# An antibody Fv against an ArnR1-like winged helix-turn-helix protein

Target, an ArnR1-like winged helix-turn-helix domain-containing protein from Nitrososphaerota: MSKHQYRSEMGIISDILRVVLDCDRHGTIISSISRSANLSHYTAIEKCQKLIDFGLMKSTNDGRTRTFTITEKGIHFFQELQKFLETVQEIKIRY

Starting Fv: VH: DVQLKQSGSSLVQPSQSLSVTCTVSGFSVSESQSHWVRQSPGKGLEWLGVIYRDGDTDYNAAFISRLSITKDNSKSQVFFKMNSLQARDTAIYYCARSKRGSKHGLLLYYWGQGTSVTVSS VL: DIQVTQTPSSLSASLGGKVTITCKTSQDIDAFLAWYQHKPGKGPRLLIHYALLPAPGIPSRFSGSGSGRDYSFSISNLEPEDIATYYCLQFYDRNTFGGGTKLEIK

A model of the two together, with the target as the first chain:
Amino acid sequence: MSKHQYRSEMGIISDILRVVLDCDRHGTIISSISRSANLSHYTAIEKCQKLIDFGLMKSTNDGRTRTFTITEKGIHFFQELQKFLETVQEIKIRY
Amino acid sequence: DVQLKQSGSSLVQPSQSLSVTCTVSGFSVSESQSHWVRQSPGKGLEWLGVIYRDGDTDYNAAFISRLSITKDNSKSQVFFKMNSLQARDTAIYYCARSKRGSKHGLLLYYWGQGTSVTVSS
Amino acid sequence: DIQVTQTPSSLSASLGGKVTITCKTSQDIDAFLAWYQHKPGKGPRLLIHYALLPAPGIPSRFSGSGSGRDYSFSISNLEPEDIATYYCLQFYDRNTFGGGTKLEIK
Repeated sequence: MSKHQYRSEMGIISDILRVVLDCDRHGTIISSISRSANLSHYTAIEKCQKLIDFGLMKSTNDGRTRTFTITEKGIHFFQELQKFLETVQEIKIRY
Repeated sequence: DVQLKQSGSSLVQPSQSLSVTCTVSGFSVSESQSHWVRQSPGKGLEWLGVIYRDGDTDYNAAFISRLSITKDNSKSQVFFKMNSLQARDTAIYYCARSKRGSKHGLLLYYWGQGTSVTVSS
Repeated sequence: DIQVTQTPSSLSASLGGKVTITCKTSQDIDAFLAWYQHKPGKGPRLLIHYALLPAPGIPSRFSGSGSGRDYSFSISNLEPEDIATYYCLQFYDRNTFGGGTKLEIK
């Protein structure tokens, strides 16, 4: 049974990008993303494909294994996303 | 909390061997890569090599003939050995670790305190 | 092997000023570049990883930029504790440090 956790779309994207960012240039596999970002297998595939379609992530296949890496554009997006999420948190603290 | 504690400073005779032990806490030695780096007055920081999670090693070509990195997962220790030291090998030797996760972690996140090694002339 | 050329080898700057250090690589490294601060008697300190992302706890006056083969690192609002030697590290394929930049505050 997949672990159920309520998150915004941006929160899910942030978790995925952080998991992939913490890997070297060889990246990681979908099952590792699913576990570390607390997503069902289907959701992990869906979100990763969306990130690839926007150029924030890429995947490669070495003939046996599909791996995912963050792109330069993805690193820039992740930085801006972290700034945004921090701002949202600060607003909640002040209220 | 990840900590890397290195064995103390050494005075080594020319042509002798250096051994340094790095004791790791936080997450297991088996869960990331362990690297060795030295800082010498003339050359700054030099990467020496890495031992991967699976025990494979990769060494800087300039040192490959006299360098050995091993580990003991049960003792949470990484061992550095370098043979045939000369005066130019006088340096501070550091262990460093990648983050938990990837098979080939090359980014150095955590650092030991350094081991000062002096090779007497 | 990937070669890394770091310039300049030394800098002298005033308190409150800004300095910029560059690293060029012999091939594209897709932003797999880090910047370290190194002071005598201490282990190196990671400042910037993935060319532009600050490490945890690093003040915003430290910044990185660049892409492909050309990367820059800047320190604004220089403080006395910034006296150190700075290194870039490519971590795309094996590890290569740049030659270092000694920063002095006059």

The site on the target comprised the helical stretch from Val19 to Asp22, the loop from Cys23 to His26, the helical residues Ser32 and Ser36, and a helix bearing Glu72, Ile75, His76, Phe78 and Gln79. Residues were numbered sequentially along each chain, not by an antibody scheme. All structures and binding effects were computed rather than measured, and may be mistaken.

Each mutant was made from, and compared with, the best design so far, called the baseline. The first baseline was the starting Fv, which could not be placed reliably on the target, so its contacts were unknown.

## The light-chain loops and CDR-H3

The first mutant combined light-chain A31V and F32E in CDR-L1, replacing two residues with no established partners. It ranked worse than the baseline. Its placement remained uncertain, and the effects of the branched valine and the acidic glutamate could not be separated.

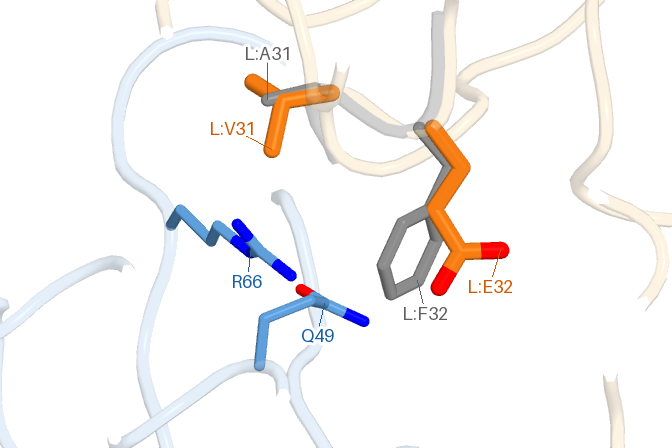
Light-chain A31V and F32E with target Gln49 and Arg66, the old binder laid onto the new pose; old side chains are gray, new ones orange and target residues blue. Each close-up shows one of several predicted models, with close polar atoms joined by dashes; only those that persist from model to model count as bonds in the text.

Heavy-chain S102E exchanged a small CDR-H3 serine, whose contacts were unknown, for glutamate. The mutation was predicted to be deleterious. No dependable pose emerged, although an added negative charge might suit a site containing Asp22 and Asp24 poorly.

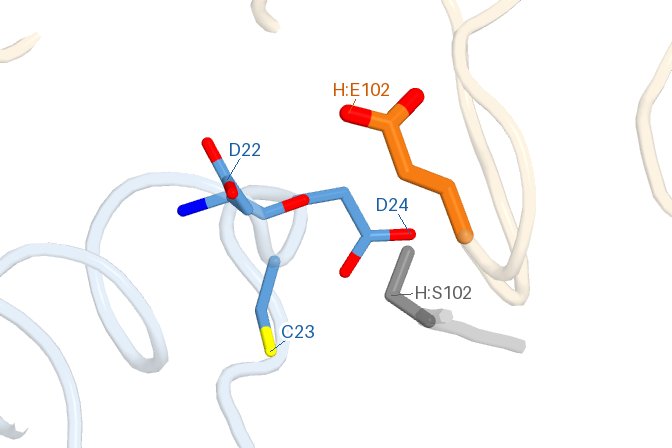
Heavy-chain S102E with target Asp22, Cys23 and Asp24.

In CDR-L2, light-chain L53P replaced a leucine that had no assigned contacts. This mutant underperformed in silico. Its binding mode was unresolved; proline shortens the hydrophobic side chain and constrains the backbone, and either might have mattered.

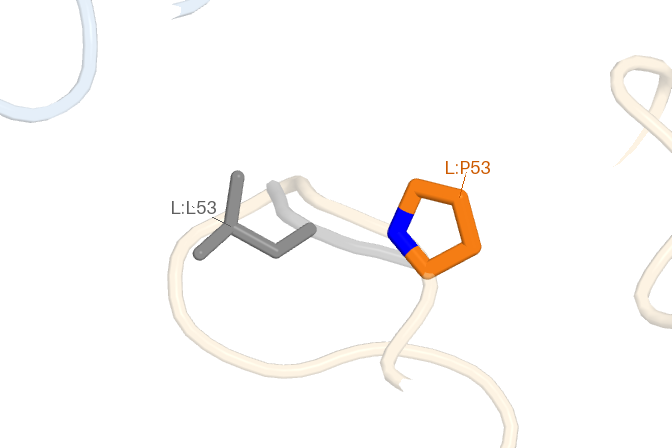
Light-chain L53P, the old binder laid onto the new pose, with no target residue near enough to draw.

Light-chain Y50D put aspartate in place of a CDR-L2 tyrosine, also without known partners. The result ranked worse. With no trustworthy pose, the loss of a broad aromatic surface was only a possible explanation.

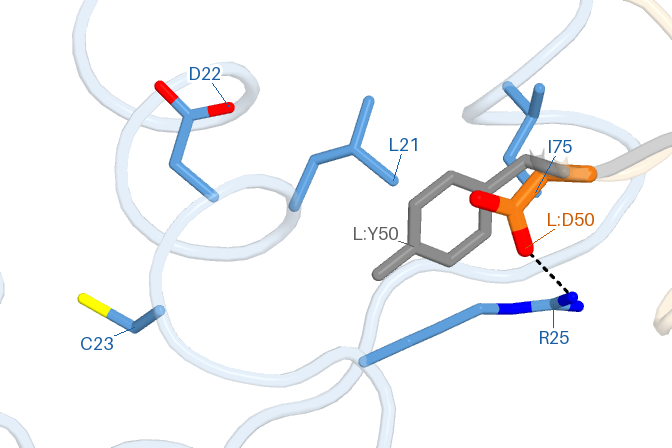
Light-chain Y50D with target Leu21, Asp22, Cys23, Arg25 and Ile75.

Light-chain F32W enlarged the ring of Phe32, whose position against the target was undefined. Tryptophan was predicted to be deleterious. The complex stayed uncertain, leaving open whether the double ring was too bulky.

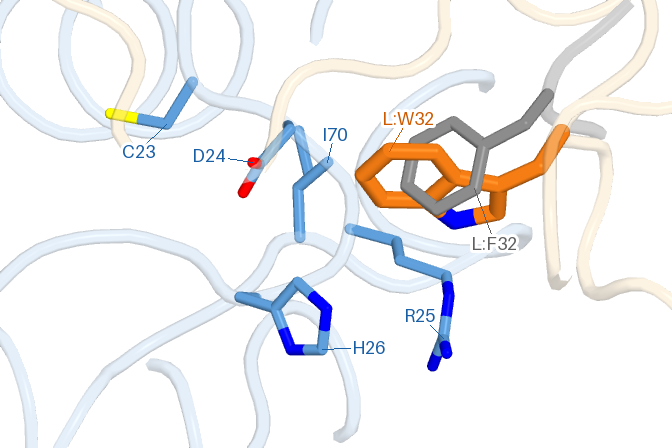
Light-chain F32W with target Asp24, Arg25 and His26.

## CDR-L3 and the surrounding loops

Light-chain Y92E replaced a CDR-L3 tyrosine of unknown role with glutamate. The mutant underperformed the baseline in silico. It yielded no reliable contacts, so the value of the ring could only be suspected.

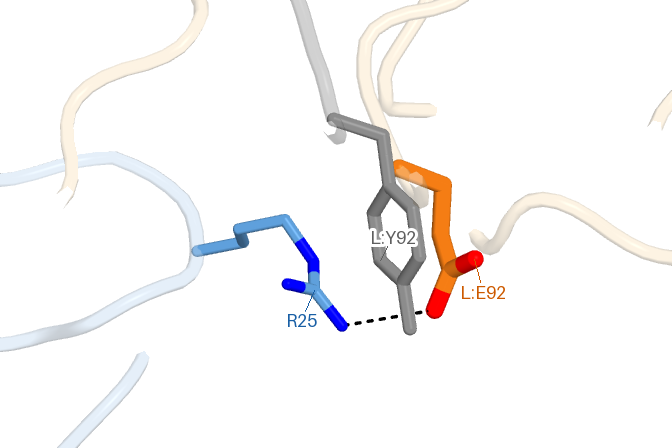
Light-chain Y92E with target Arg25.

Light-chain L53E introduced a charge at CDR-L2 Leu53, which still lacked assigned neighbours. It ranked worse, again without a settled pose. Together with the proline result, this suggested that leucine's hydrophobic bulk was useful.

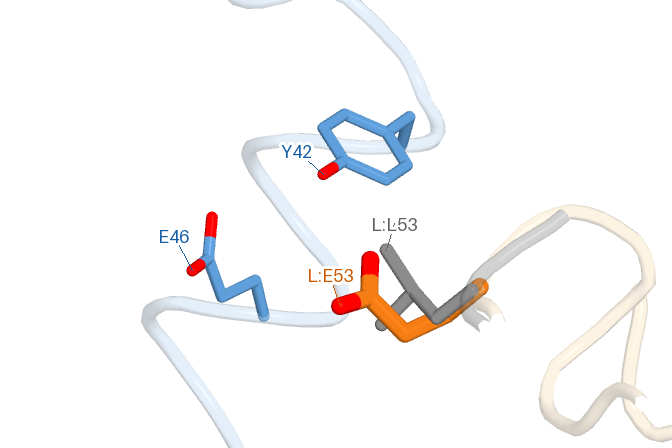
Light-chain L53E with target Tyr42 and Glu46, the old binder laid onto the new pose.

Light-chain D93Y swapped a CDR-L3 aspartate, its partners undetermined, for a large neutral ring. The prediction was that this was deleterious. No credible interface was available to explain why.

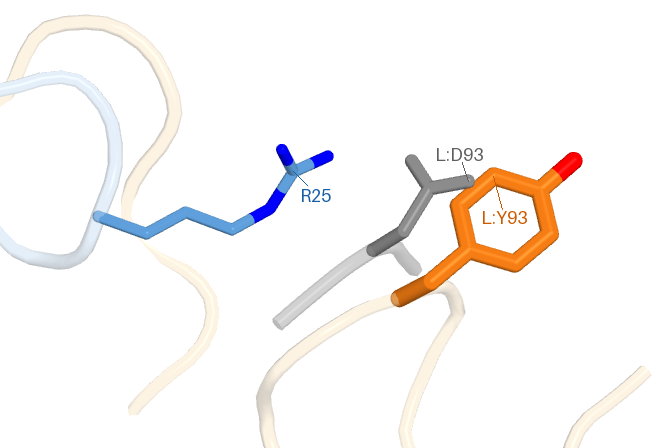
Light-chain D93Y with target Arg25.

Light-chain F32Y added a hydroxyl to the still unplaced Phe32 ring. The mutation was predicted to be neutral, and the baseline was retained. The mutant did, however, adopt a defined pose, with Tyr32 lying against target Asp24 and Arg25 and hydrogen-bonding to the Arg25 backbone. A single aromatic ring, with or without the hydroxyl, appeared to suit this position better than tryptophan.

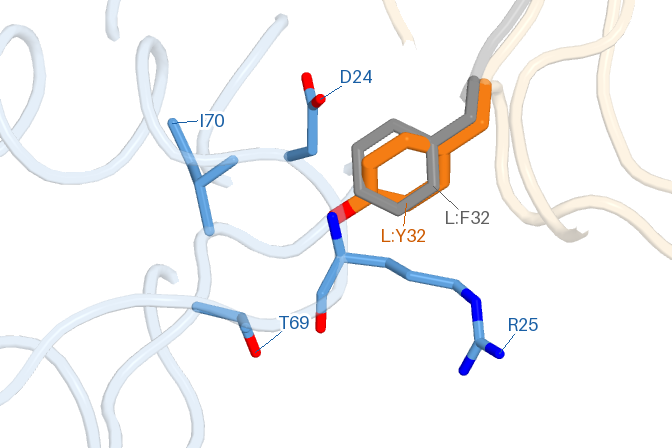
Light-chain F32Y with target Asp24, Arg25, Thr69 and Ile70.

Heavy-chain S102I made Ser102, which had no defined contacts in the baseline, larger and hydrophobic. It ranked about the same and was not kept. Ile102 rested against target Asp22 and Cys23. Because isoleucine was tolerated, the earlier glutamate penalty seemed more likely to reflect charge than size.

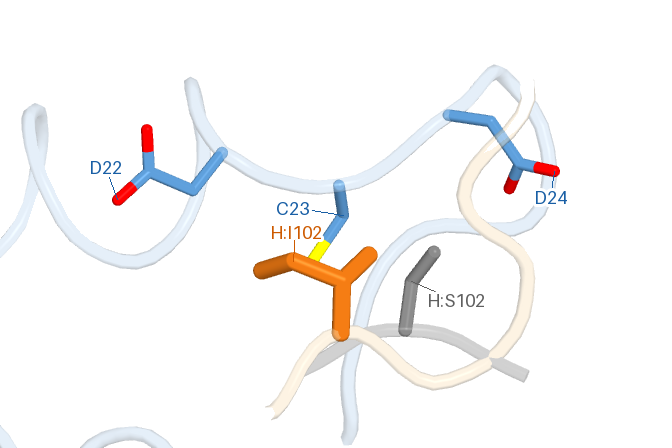
Heavy-chain S102I with target Asp22, Cys23 and Asp24.

## CDR-L1, CDR-L2 and their neighbours

Light-chain A31M lengthened a CDR-L1 alanine that had no established contact. The mutant outperformed the starting Fv in silico by a wide margin and became the baseline. In a now well-defined complex, Met31 packed against target Glu72 and Ile75. Its long, flexible side chain probably reached nonpolar surface on this helix that alanine could not. Valine would also have had less reach, but it had been tested only alongside F32E.

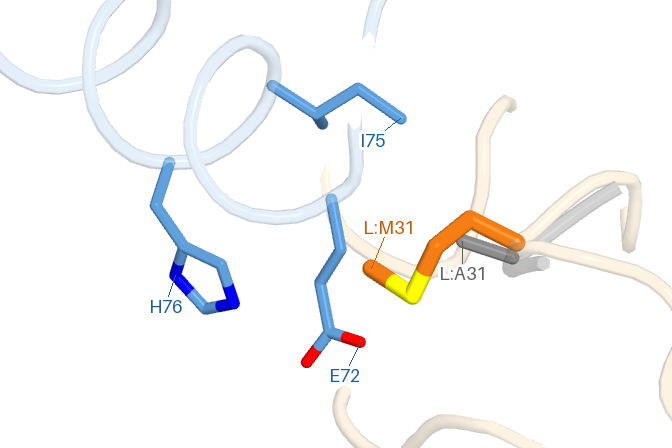
Light-chain A31M with target Glu72, Ile75 and His76.

Light-chain L52I altered a CDR-L2 leucine that contacted target Ile75, His76 and Gln79 and hydrogen-bonded to Gln79 through its own backbone. It ranked better and was carried forward with A31M. Ile52 kept all of these interactions. Light-chain Met31 now also reached target His76, while light-chain Asp30 came close to the similarly charged target Glu72. The different branching may have seated the loops more snugly on the helix, although the contacts of residue 52 alone did not explain the gain.

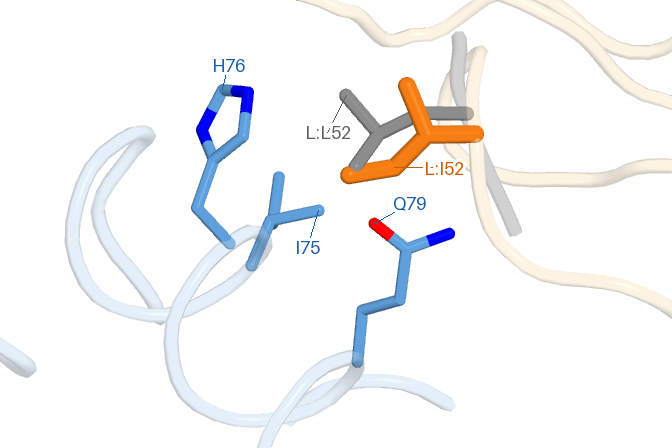
Light-chain L52I with target Ile75, His76 and Gln79.

Heavy-chain L106V was paired with light-chain D93Q. In the baseline, Leu106 of CDR-H3 only grazed target Asp24, and Asp93 only grazed target Arg25. The pair was predicted to be neutral and was not adopted. Val106 remained marginal, and Gln93 had no persistent partner. Elsewhere, heavy-chain Arg100 met target Asp22, and heavy-chain Ser102 gained packing and a hydrogen bond with target Asp24. Both mutated positions seemed peripheral, though opposing effects could have cancelled.

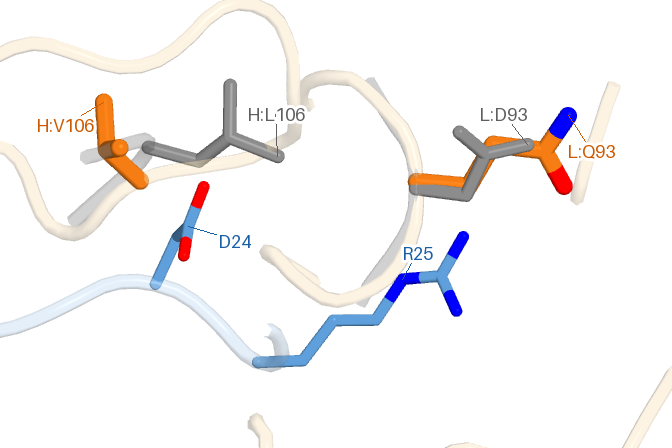
Heavy-chain L106V and light-chain D93Q with target Asp24 and Arg25.

Light-chain L53V shortened Leu53, which in this baseline nestled among target Leu21, Ile75, Phe78 and Gln79. The mutant ranked far worse. Val53 retained only Phe78, and a new salt bridge between light-chain Asp93 and target Arg25 did not compensate. Leucine apparently filled a largely hydrophobic patch that valine was too short to span, consistent with the earlier losses for proline and glutamate.

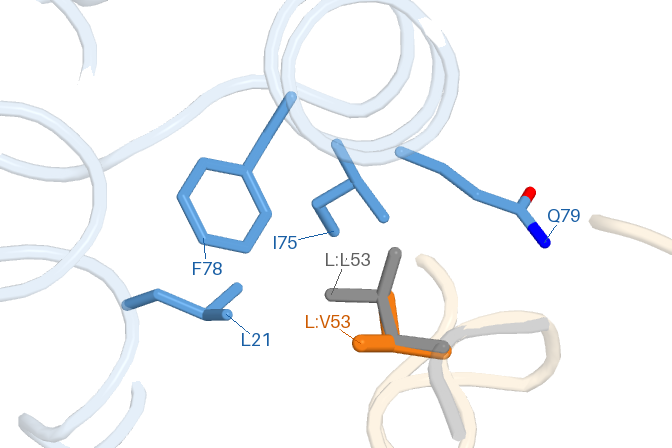
Light-chain L53V with target Leu21, Ile75, Phe78 and Gln79.

Light-chain I52N placed a polar amide where Ile52 packed against target Ile75, His76 and Gln79 and made its backbone hydrogen bond to Gln79. The mutation was predicted to be strongly deleterious. The Fv could no longer be positioned with confidence. Since both leucine and isoleucine had supported the pose, nonpolar packing here was probably needed to hold CDR-L2 on the helix.

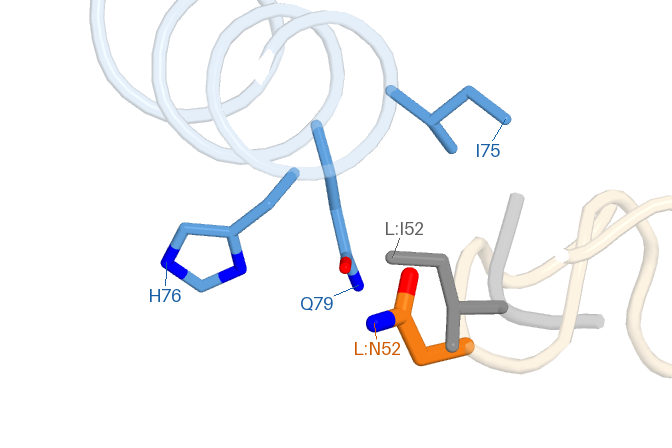
Light-chain I52N with target Ile75, His76 and Gln79.

## Around the target's Asp24 loop

Heavy-chain L106G was combined with light-chain F32Y. Leu106 had only brushed target Asp24, whereas Phe32 lay against both Asp24 and Arg25. This mutant outperformed the baseline in silico and replaced it. Gly106 made no lasting contact, and Tyr32 packed against Arg25 alone. Heavy-chain Arg100 gained packing with target Asp22 and a hydrogen bond to target Ser36, and the heavy-chain Lys103 backbone bonded to target Asp24.

Glycine may have let CDR-H3 settle more favorably. However, F32Y had been tested alone only in the starting background and L106G never alone, so neither could be given the credit.

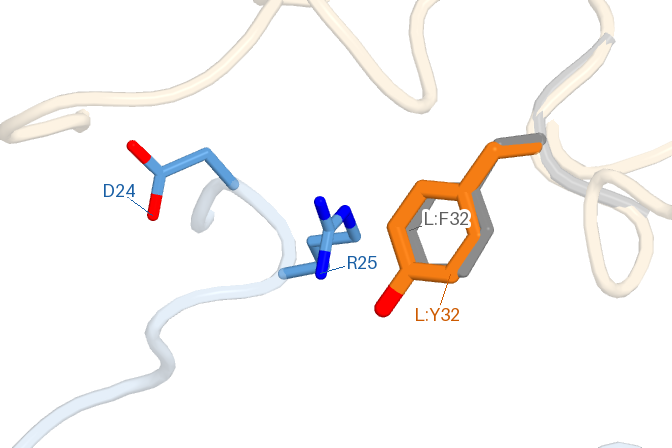
Light-chain F32Y, from the mutant also carrying heavy-chain L106G, with target Asp24 and Arg25.

Heavy-chain S102F put an aromatic ring on Ser102, which hydrogen-bonded to target Asp24 through its backbone. The ranking was essentially unchanged, and serine was retained. Phe102 kept the backbone bond and added contact with target His26, while heavy-chain His104 gained a hydrogen bond to target Arg25. As with isoleucine, extra hydrophobic bulk brought no predicted benefit, suggesting that this position contributed mainly through its backbone.

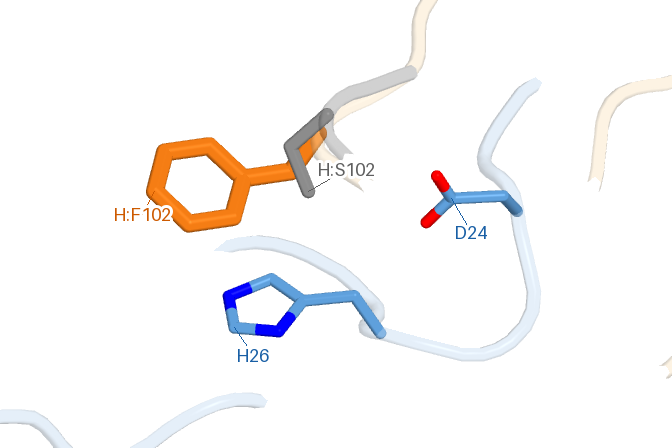
Heavy-chain S102F with target Asp24 and His26.

## The interface as a whole

The best design carried light-chain A31M, F32Y and L52I with heavy-chain L106G. It ranked far better than the starting Fv, and its interface was predicted with confidence.

Its sequence was: VH: DVQLKQSGSSLVQPSQSLSVTCTVSGFSVSESQSHWVRQSPGKGLEWLGVIYRDGDTDYNAAFISRLSITKDNSKSQVFFKMNSLQARDTAIYYCARSKRGSKHGGLLYYWGQGTSVTVSS VL: DIQVTQTPSSLSASLGGKVTITCKTSQDIDMYLAWYQHKPGKGPRLLIHYAILPAPGIPSRFSGSGSGRDYSFSISNLEPEDIATYYCLQFYDRNTFGGGTKLEIK

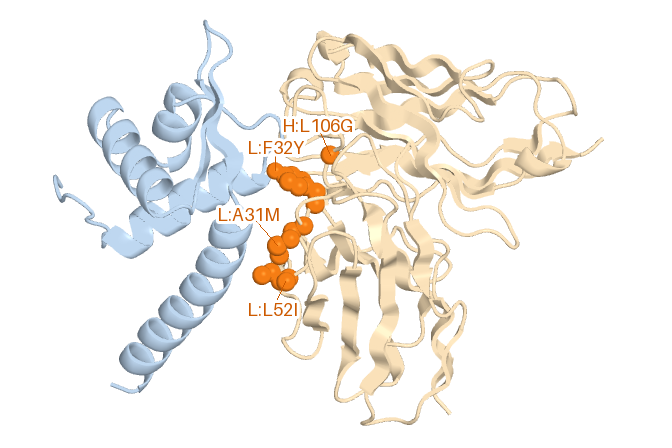
The whole final complex, with the target pale blue, the binder pale orange and side chains that differ from the start as orange spheres.

On the target's Glu72–Gln79 helix and adjacent Leu21, the predictions favored hydrophobic side chains of the right reach and shape: methionine at light-chain 31, isoleucine at 52 and leucine at 53. Light-chain Tyr50 completed this patch, packing against target Leu21 and Ile75 and hydrogen-bonding to the backbones of Leu21 and Cys23. Target Arg25 was met by the rings of light-chain Tyr32 and Tyr92, the latter also bonding to it through its backbone.

The target's acidic residues were matched by basic side chains and hydrogen bonds from the heavy chain. Lys99 formed a salt bridge with target Asp22, and Arg100 engaged target Asp22, Cys23 and Ser36. Heavy-chain Gln33 and the backbones of residues 102 to 104 bonded to target Asp24, with His104 lying along the loop. Of these positions only 102 was varied, and it tolerated uncharged side chains both small and large. Glycine at heavy-chain 106 was favored in combination with light-chain Tyr32.

The predictions disfavored shortening light-chain Leu53, asparagine at light-chain 52, tryptophan at 32 and tyrosine at 93. They also argued against acidic residues at light-chain 50, 53 and 92 and heavy-chain 102, although those mutants were compared only while the pose was uncertain.